Side-chain changes in a minibinder against a Ty1/copia-type reverse transcriptase domain-containing protein

Target sequence, from rosids: MRDQGEPFSDPERYRRLVGKLIYLTITRPDLSYPVGVVSQFMQNPHVDHWNAVIRILRYIKGNPGHGLLYEDKGSTQIEGYCDADWAGSPIDRRSTTGYCVLLGGNLISWKSKKQSVVARSSAEAEYRSMSLTTCELVWIKQLLQELKFCGNESLKLYCDNQVAIHIASNPVFHERIKHIEIDCHFIREKLLTKELVTKFVNSNEQLGDIMTKSLRGPRIQFICSKLGAYDLYAPA

Starting binder sequence: MKQKKLKKILEKGQDEWMDAYDKYWLKAVKGLDKLRKKGASREKYDKVLRDFVRKFGKSFDKNRKKMKKELAKVRKER

In silico complex, binder last:
């Protein structure tokens, strides 16, 4: 979202409200991406940015107490969904990395982060996202093993870009080494040791979209139901 | 309460390994670009890639050990 339209008349109100929304993203993965977008304009907000904030508030009011509820589902499988929104930033055309990590079907980690370098293709953007998600999966598994909370099962990484999965699994020599080889080299080591397996997921079932895209209510509700996000104020 | 404290500890560790990844990734990018301008051998390219994994891996493990200590403190408090 860019600077568009008239400047918003009360920028301090914008900053206070967005600051509170940023705090909510700690327990609301569904807010991580849209709040991240509006937080980019805290110095010079415009009316369009304010309208986006209002849309977030309407969404929150429609889903009050929507948050994470952890259930014991009997599994200790660690799974990750990664996605990238290639050149989606309206400010600098940088891609956004989004991921969700589940333990036994419960969401335990998520992130929405702009990539540090502009990706030159959707495949490059996806490799960066796959590599970062792999790091998070390994990070979480190693910490949970110290706590005796999970076993030695392979980590699963879901991605909706078949080209990215193919290149990560089947490295091909190129006469010119591209920057993607850095990310691919890291992922490949984990695949070769079978610490990690990659899986294709259709875009319809890409849970990581909530971290990389502006979504409409029905889609958000679908993803939140798969992530185990429930009304925290429901009767006991 | 316990859940919020654990989440903050994990998020801090996540931020730290992400910063380290970006740091060593950018160093590897510069190394590959320099080698490409010189027409370097494949072996030198592979060394840059191996150095990235090794250096990031050391940083990653150091951060993990630090976070293990923080998590152990939370466990002892409850």
């Amino acid at each position: 979202m860019r600077d568009q339209g008239e400047p918003f008349s009360d920028p301090e109100r914008y900053r206070r409200l967005v600051g509170k929304l940023i705090y909510l993203t700690i327990t609301r993965p569904d807010l991580s991406y849209p709040v991240g977008v509006v937080s980019q304009f805290m110095q010079n907000p415009h009316v369009d940015h304010w309208n986006a904030v209002i849309r977030i508030l309407r969404y929150i009011k429609g889903n009050p107490g929507h948050g994470l509820l952890y259930e014991d589902k009997g599994s200790t499988q660690i799974e990750g969904y990664c996605d990238a929104d290639w050149a989606g930033s309206p400010i600098d055309r940088r891609s956004t990395t989004g991921y969700c990590v589940l333990l036994g079907g419960n969401l335990i980690s998520w992130k929405s982060k702009k990539q540090s370098v502009v990706a030159r293709s959707s495949a490059e953007a996806e490799y960066r996202s796959m590599s970062l998600t792999t790091c998070e999966l390994v990070w979480i598994k190693q910490l949970l093993q110290e706590l005796k909370f999970c076993g030695n099962e392979s980590l699963k990484l879901y991605c909706d870009n078949q080209v990215a999965i193919h290149i990560a699994s089947n490295p091909v020599f190129h006469e010119r080494i591209k920057h993607i080889e850095i990310d691919c080299h890291f992922i490949r080591e984990k695949l070769l040791t079978k610490e990690l397996v990659t899986k294709f997921v259709n875009s319809n079932e890409q849970l990581g979209d909530i971290m990389t895209k502006s979504l409409r209510g029905p889609r958000i509700q679908f993803i939140c139901s798969k992530l185990g996000a429930y009304d925290l104020y429901a009767p006991a | 309460m316990k859940q919020k404290k654990l989440k903050k500890i994990l998020e801090k560790g996540q931020d730290e390994w992400m910063d380290a990844y970006d740091k060593y990734w950018l160093k590897a990018v510069k190394g590959l670009d320099k080698l490409r301008k010189k027409g370097a051998s494949r072996e030198k390219y592979d060394k840059v890639l191996r150095d990235f994994v090794r250096k990031f891996g050391k940083s990653f493990d150091k951060n993990r050990k630090k976070m293990k200590k923080e998590l152990a403190k939370v466990r002892k408090e409850r």

The 78-residue binder laid its second and third helices against a largely helical face of the target. That face included a hydrophobic stretch from Leu132 through Cys135 and Trp139 to Leu143, and a patch around Ile182 and Phe186. Beside it, target strands presented Tyr99, Lys111 and Lys113. All structures and outcomes here were computed, and no affinity was measured. Each trial was built on the current lead, initially the starting design, and compared with it.

In trial 1, predicted binding deteriorated after Y21W. Tyr21, on the binder's second helix, had packed against target Leu132 and Cys135 while hydrogen bonding to Ser131 and Asp183. Tryptophan kept the packing and reached target Phe186, but made neither hydrogen bond. The added surface apparently did not make up for the missing hydroxyl, and tyrosine stayed.

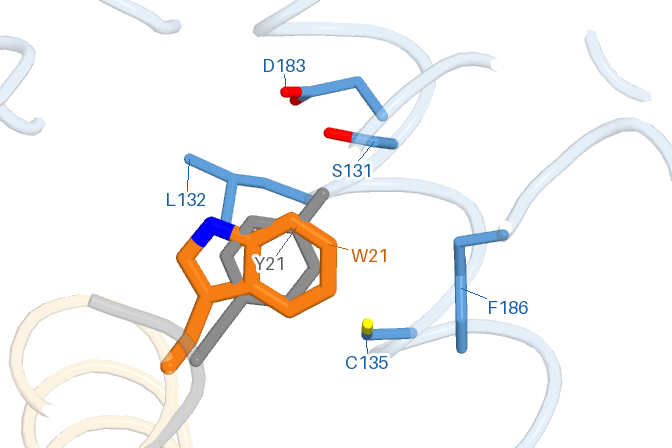
Y21W beside target Ser131, Leu132, Cys135, Asp183 and Phe186, with the old side chain gray, the new one orange and target residues blue. Each close-up shows one of several predicted models, with close polar atoms joined by dashes; a bond that most other predictions lack is treated as absent in the text.

In trial 2, R36V did essentially nothing to predicted binding. Neither arginine nor valine held a steady target contact from this position on the second helix, which probably explains the indifference. The change was not kept.

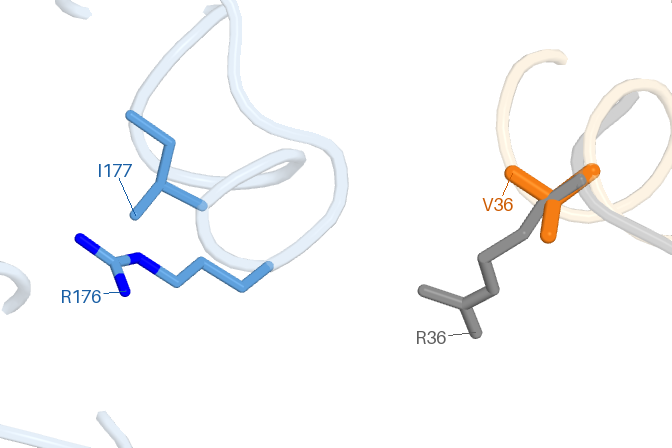
R36V near target Arg176 and Ile177.

Under W17M and D22W together, in trial 3, predicted binding was far worse. On the second helix, binder Trp17 had rested against target Leu132, Cys135 and Trp139 and hydrogen bonded to Glu136, while binder Asp22 had formed a salt bridge with target Lys113. The variant could not be placed reliably on the target, so its contacts were unknown and neither change could be singled out. Both were dropped.

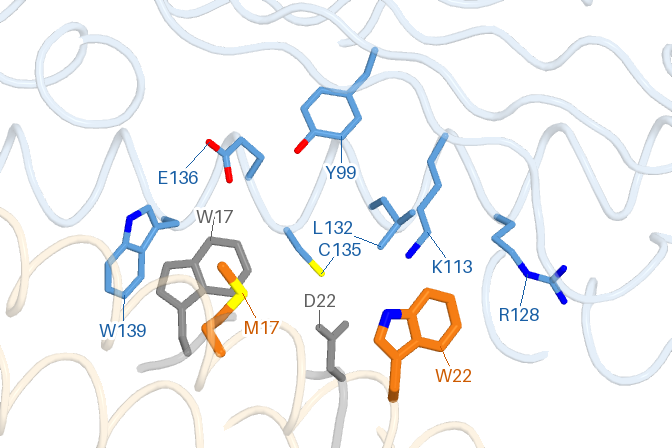
W17M and D22W with target Lys113, Leu132, Cys135, Glu136 and Trp139.

In trial 4, V53S boosted predicted affinity. Val53, on the binder's third helix, had leaned on target His185, whereas serine hydrogen bonded to target Glu189. A small hydroxyl plausibly suited this polar edge better than valine, which has nothing to offer a carboxylate. This variant became the current lead.

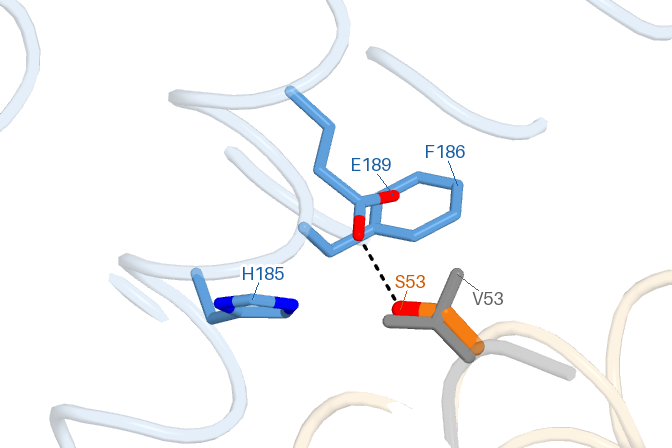
V53S beside target His185, Phe186 and Glu189.

Modelled binding deteriorated after F52Y in trial 5. Either ring packed from the third helix against target Ile182, but the new hydroxyl found no target partner. Binder Tyr21 also lost its hydrogen bond to target Ser131 and its contact with Cys135. A polar group in this hydrophobic patch may have unsettled the nearby packing, so phenylalanine remained.

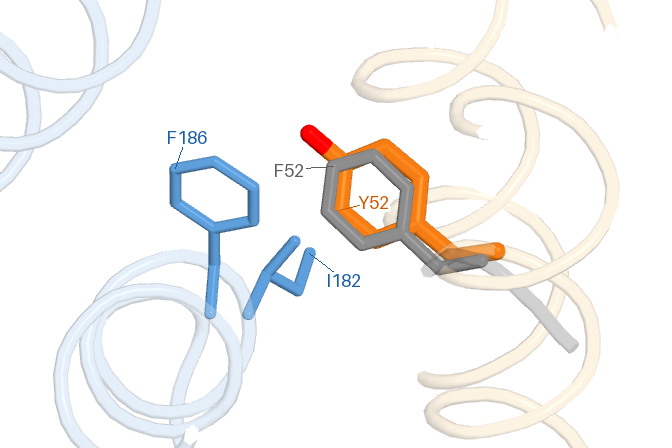
F52Y beside target Ile182 and Phe186.

Trial 6 introduced W25L, which reduced predicted binding. Trp25, on the binder's second helix, had contacted target Val117, Arg128, His179 and Ile182 and hydrogen bonded to Asp183. Leucine kept much of the packing but lost His179 and the hydrogen bond. The pocket seemed to favor both the breadth of the indole ring and its NH donor, and tryptophan was retained.

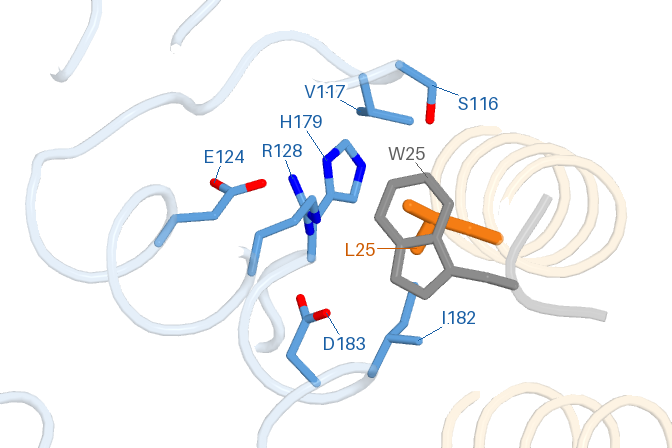
W25L among target Val117, Arg128, His179, Ile182 and Asp183.

Under M18Q, in trial 7, computed binding was far worse. Met18, on the binder's second helix, had packed against target Tyr99 and Lys111. Glutamine hydrogen bonded to both but no longer packed on the tyrosine, and binder Phe60 and Arg64 lost contact with target Cys135 and Trp139, respectively. The aromatic ring and the lysine's hydrocarbon stem probably preferred a nonpolar neighbor, despite the hydrogen bonds on offer. The change was discarded.

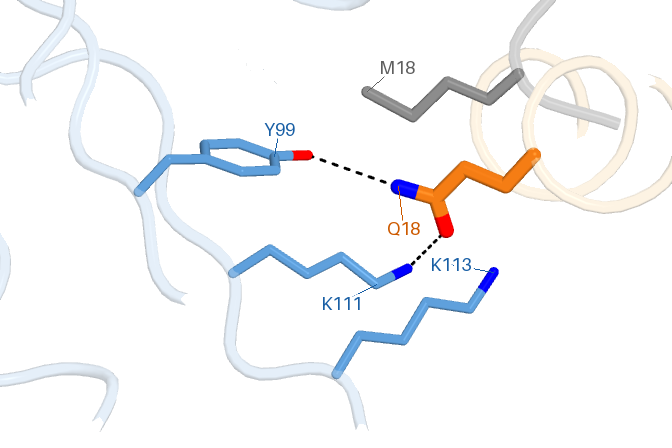
M18Q beside target Tyr99, Lys111 and Lys113.

In trial 8, L32W left predicted affinity about the same. Leu32, on the binder's second helix, had touched target Ile177 and Ile182. Tryptophan instead lay against target Phe173, Glu175, Lys178 and Glu181, and hydrogen bonded to the Glu175 backbone. Binder Val29 and Asp33 meanwhile let go of target His179. This looked like an even trade along a loop, and leucine stayed.

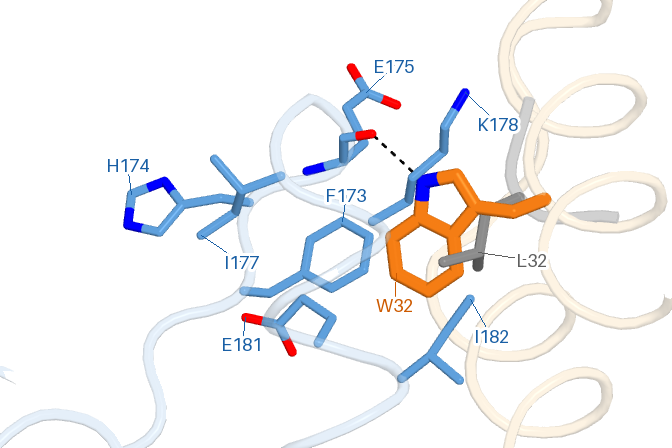
L32W with target Phe173, Glu175, Ile177, Lys178, Glu181 and Ile182.

Predicted binding remained comparable after Q14F in trial 9. Gln14, on the binder's second helix, had hydrogen bonded to target Tyr99, Ser109, Lys111 and Glu136. Phenylalanine gave up that network and packed on target Lys111, Glu136 and Trp139. The binder shifted, moving its Trp17 away from target Leu132 and Glu136 toward Val138. New packing in a different pose seemingly offset the polar losses, and the current lead was unchanged.

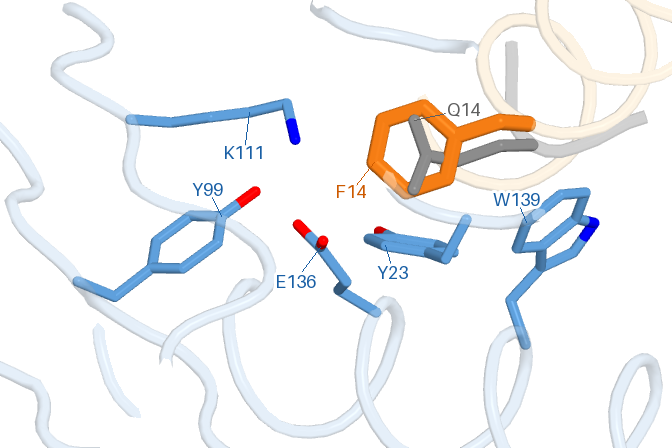
Q14F with target Tyr99, Lys111, Glu136 and Trp139, with the old binder laid onto the new pose.

Trial 10 combined Y21F and D22E, which sharply reduced predicted binding. Phenylalanine lacked the hydroxyl that binder Tyr21 had offered to target Ser131 and Asp183, while binder Asp22 had only grazed target Ser116 in the current lead. No dependable pose emerged. Losing the hydroxyl was a plausible cause, consistent with Y21W, but the longer acid at position 22 could also have contributed. Neither change was kept.

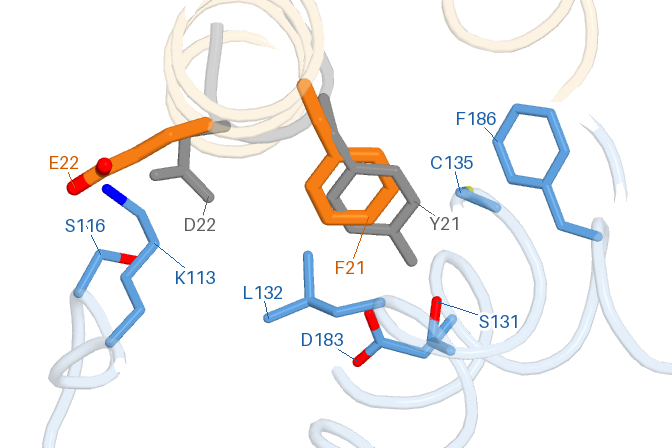
Y21F and D22E with target Lys113, Ser116, Ser131, Cys135 and Asp183.

Under S53K and F56Y, in trial 11, modelled binding was far worse. On the third helix, lysine replaced the serine's hydrogen bond to target Glu189 with a salt bridge. Tyrosine at 56 kept the contact with target Cys135 but lost Phe186, and binder Tyr21 lost its hydrogen bond to target Ser131. Either the long lysine or the added hydroxyl might have disturbed the packing. The salt bridge did not rescue the pair, and both were set aside.

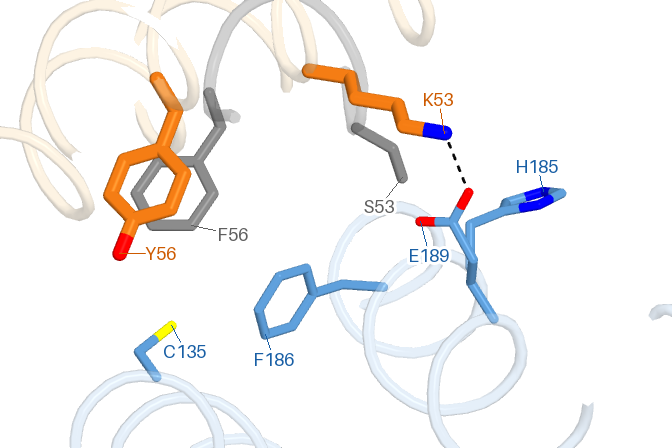
S53K and F56Y beside target Cys135, His185, Phe186 and Glu189.

In trial 12, R75W had little effect on predicted affinity. Arg75, near the end of the binder's third helix, had only brushed target Leu147. Tryptophan packed on target Phe149, while binder Met67 lost contact with target Leu143. An aromatic contact at this rim apparently offered little net gain, and it was not carried forward.

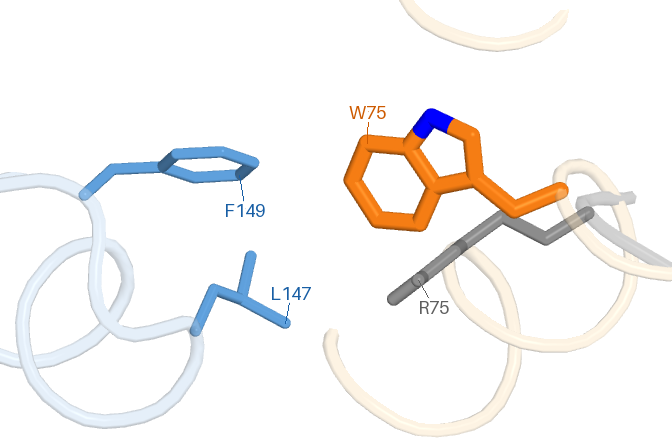
R75W near target Leu147 and Phe149.

Computed binding remained comparable after F60W in trial 13. Phe60, on the binder's third helix, had packed against target Cys135, Val138 and Trp139. Tryptophan preserved these contacts and added packing and a hydrogen bond to target Gln142. There seemed to be room for a larger ring but no reward for it, so phenylalanine stayed.

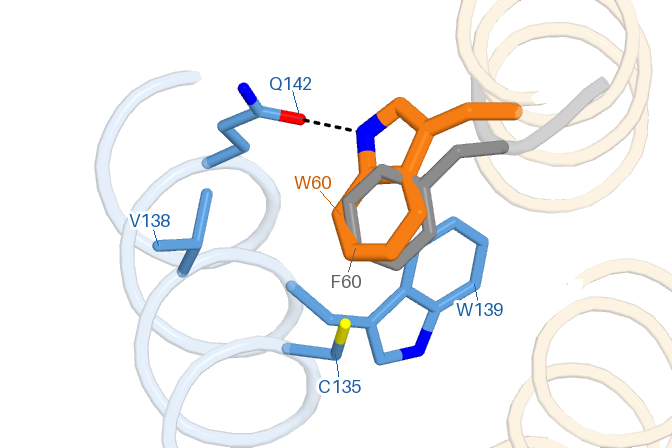
F60W against target Cys135, Val138, Trp139 and Gln142.

Trial 14 paired F60A with M67V, and the pair reduced predicted binding. Alanine made no steady target contact where binder Phe60 had been. Farther along the third helix, valine kept the methionine's contact with target Trp139 but lost Leu143. Shortening both side chains probably left this hydrophobic stretch poorly covered, though their separate costs were unknown. Both changes were dropped.

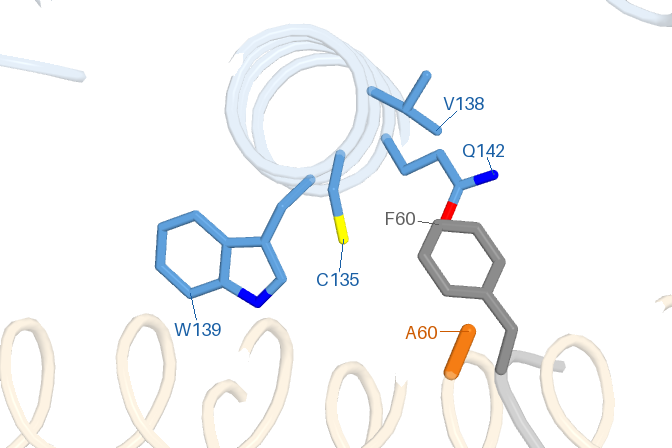
F60A near target Cys135, Val138, Trp139 and Gln142.

Under W17R, in trial 15, predicted binding was better. Arginine gave up the tryptophan's packing on target Leu132 and Cys135, but still lay against Trp139 and turned the hydrogen bond with Glu136 into a salt bridge. Binder Glu11 also paired with target Lys111, and binder Gln14 lost its hydrogen bond to target Glu136 while gaining one to the Trp110 backbone. A long cation likely suited a spot with an acid beside an aromatic ring. This variant became the current lead.

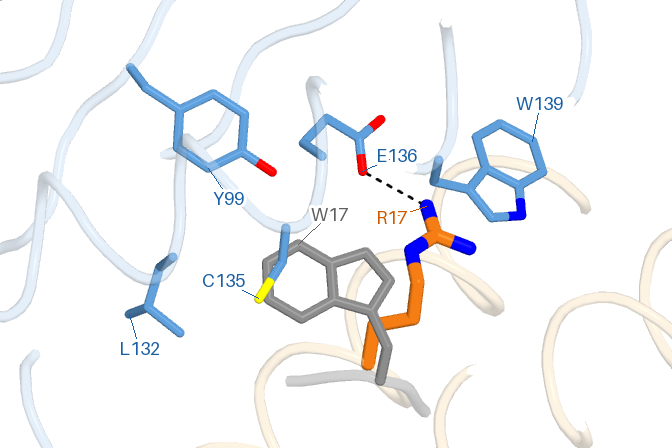
W17R with target Leu132, Cys135, Glu136 and Trp139.

In trial 16, F60M left expected affinity essentially intact. In the current lead, binder Phe60 had touched target Val138 and Trp139, and methionine touched Cys135 and Trp139 instead. Together with the earlier changes here, this suggested that a sizeable hydrophobic side chain sufficed, aromatic or not. Phenylalanine was retained.

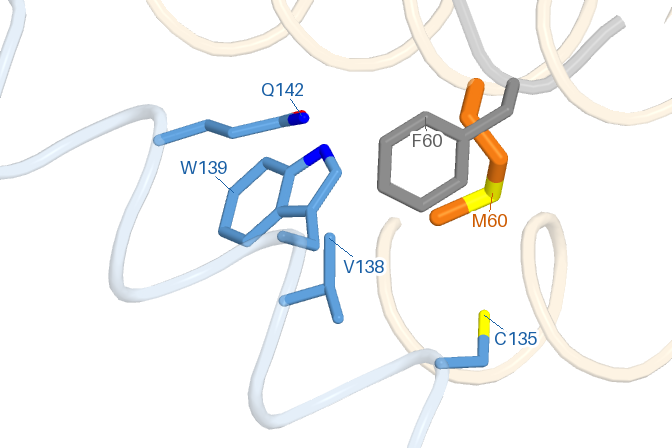
F60M against target Cys135, Val138, Trp139 and Gln142.

Predicted binding improved after R64F and K68L in trial 17. On the third helix, binder Arg64 had packed on target Gln142 and formed a salt bridge with Glu146, which binder Lys68 scarcely reached. Phenylalanine spread across target Trp139, Gln142, Leu143 and Glu146, and leucine packed on Glu146. The binder's first helix also rearranged, with Leu6 gaining target Ile108 and Leu144 while Lys7 and Lys8 lost packing on target Ile26. Broader nonpolar coverage probably outweighed the lost salt bridge, although neither change was tested alone. Both entered the current lead.

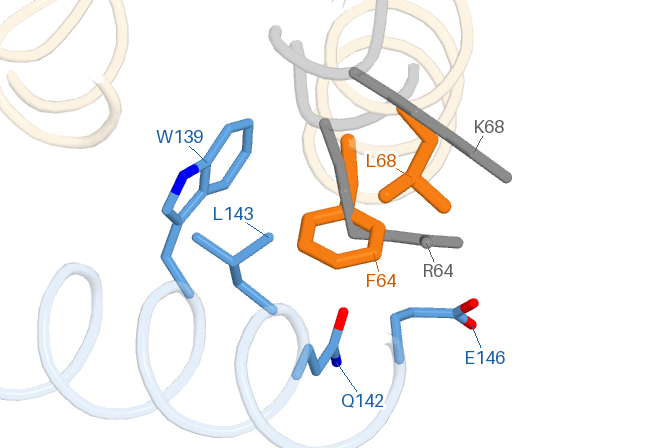
R64F and K68L against target Trp139, Gln142, Leu143 and Glu146.

In trial 18, M18R greatly reduced predicted binding. Binder Met18 had been nestled among target Tyr99, Lys111, Lys113 and Leu132. Arginine lost this packing and brought a positive charge close to target Lys113. Repulsion probably added to the cost, but since neutral glutamine had also fared badly, the shared problem seemed to be a polar group in a site suited to a hydrophobic one. Methionine stayed.

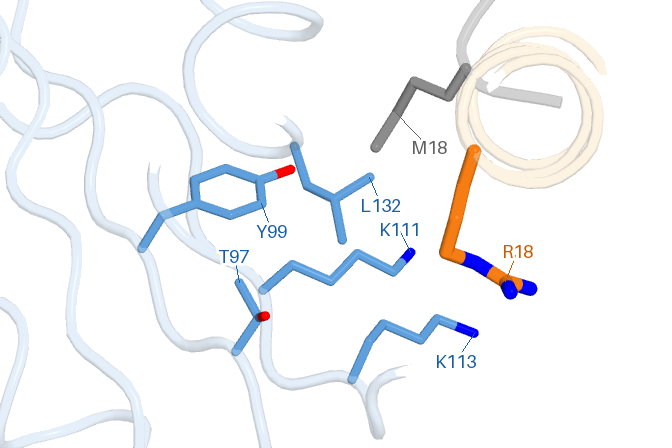
M18R among target Tyr99, Lys111, Lys113 and Leu132.

The best design overall came from trial 17 and carried W17R, V53S, R64F and K68L. It was predicted to bind far better than the starting design, with a confidently modelled interface.

Final binder sequence: MKQKKLKKILEKGQDERMDAYDKYWLKAVKGLDKLRKKGASREKYDKVLRDFSRKFGKSFDKNFKKMLKELAKVRKER

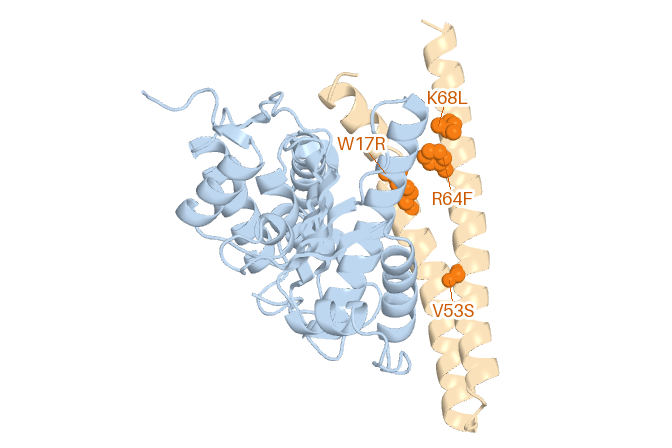
The whole final complex, with the target pale blue, the binder pale orange and side chains that differ from the start shown as orange spheres.

On the binder's second helix, the predictions favored nonpolar Met18 against target Tyr99 and the stems of Lys111 and Lys113. They also favored rings that both pack and hydrogen bond, with binder Tyr21 reaching target Ser131 and Asp183 and binder Trp25 reaching target Asp183. Arginine was preferred at 17, beside target Glu136 and Trp139.

On the third helix, they favored phenylalanine at 52 against target Ile182, a small hydroxyl at 53 facing target Glu189, and hydrophobic cover from target Cys135 to Leu143. Binder Phe56, a sizeable side chain at 60, Met67 and the Phe64 and Leu68 pair supplied or extended that cover. The changes tried at binder positions 14, 32, 36 and 75 made little difference. The predictions argued against polar or positive residues at 18, removing the hydrogen-bonding groups at 21 or 25, adding a hydroxyl at 52, and shrinking 60 and 67 together. An extra hydrogen bond or salt bridge was no guarantee of better predicted binding, especially where hydrophobic packing was lost alongside it.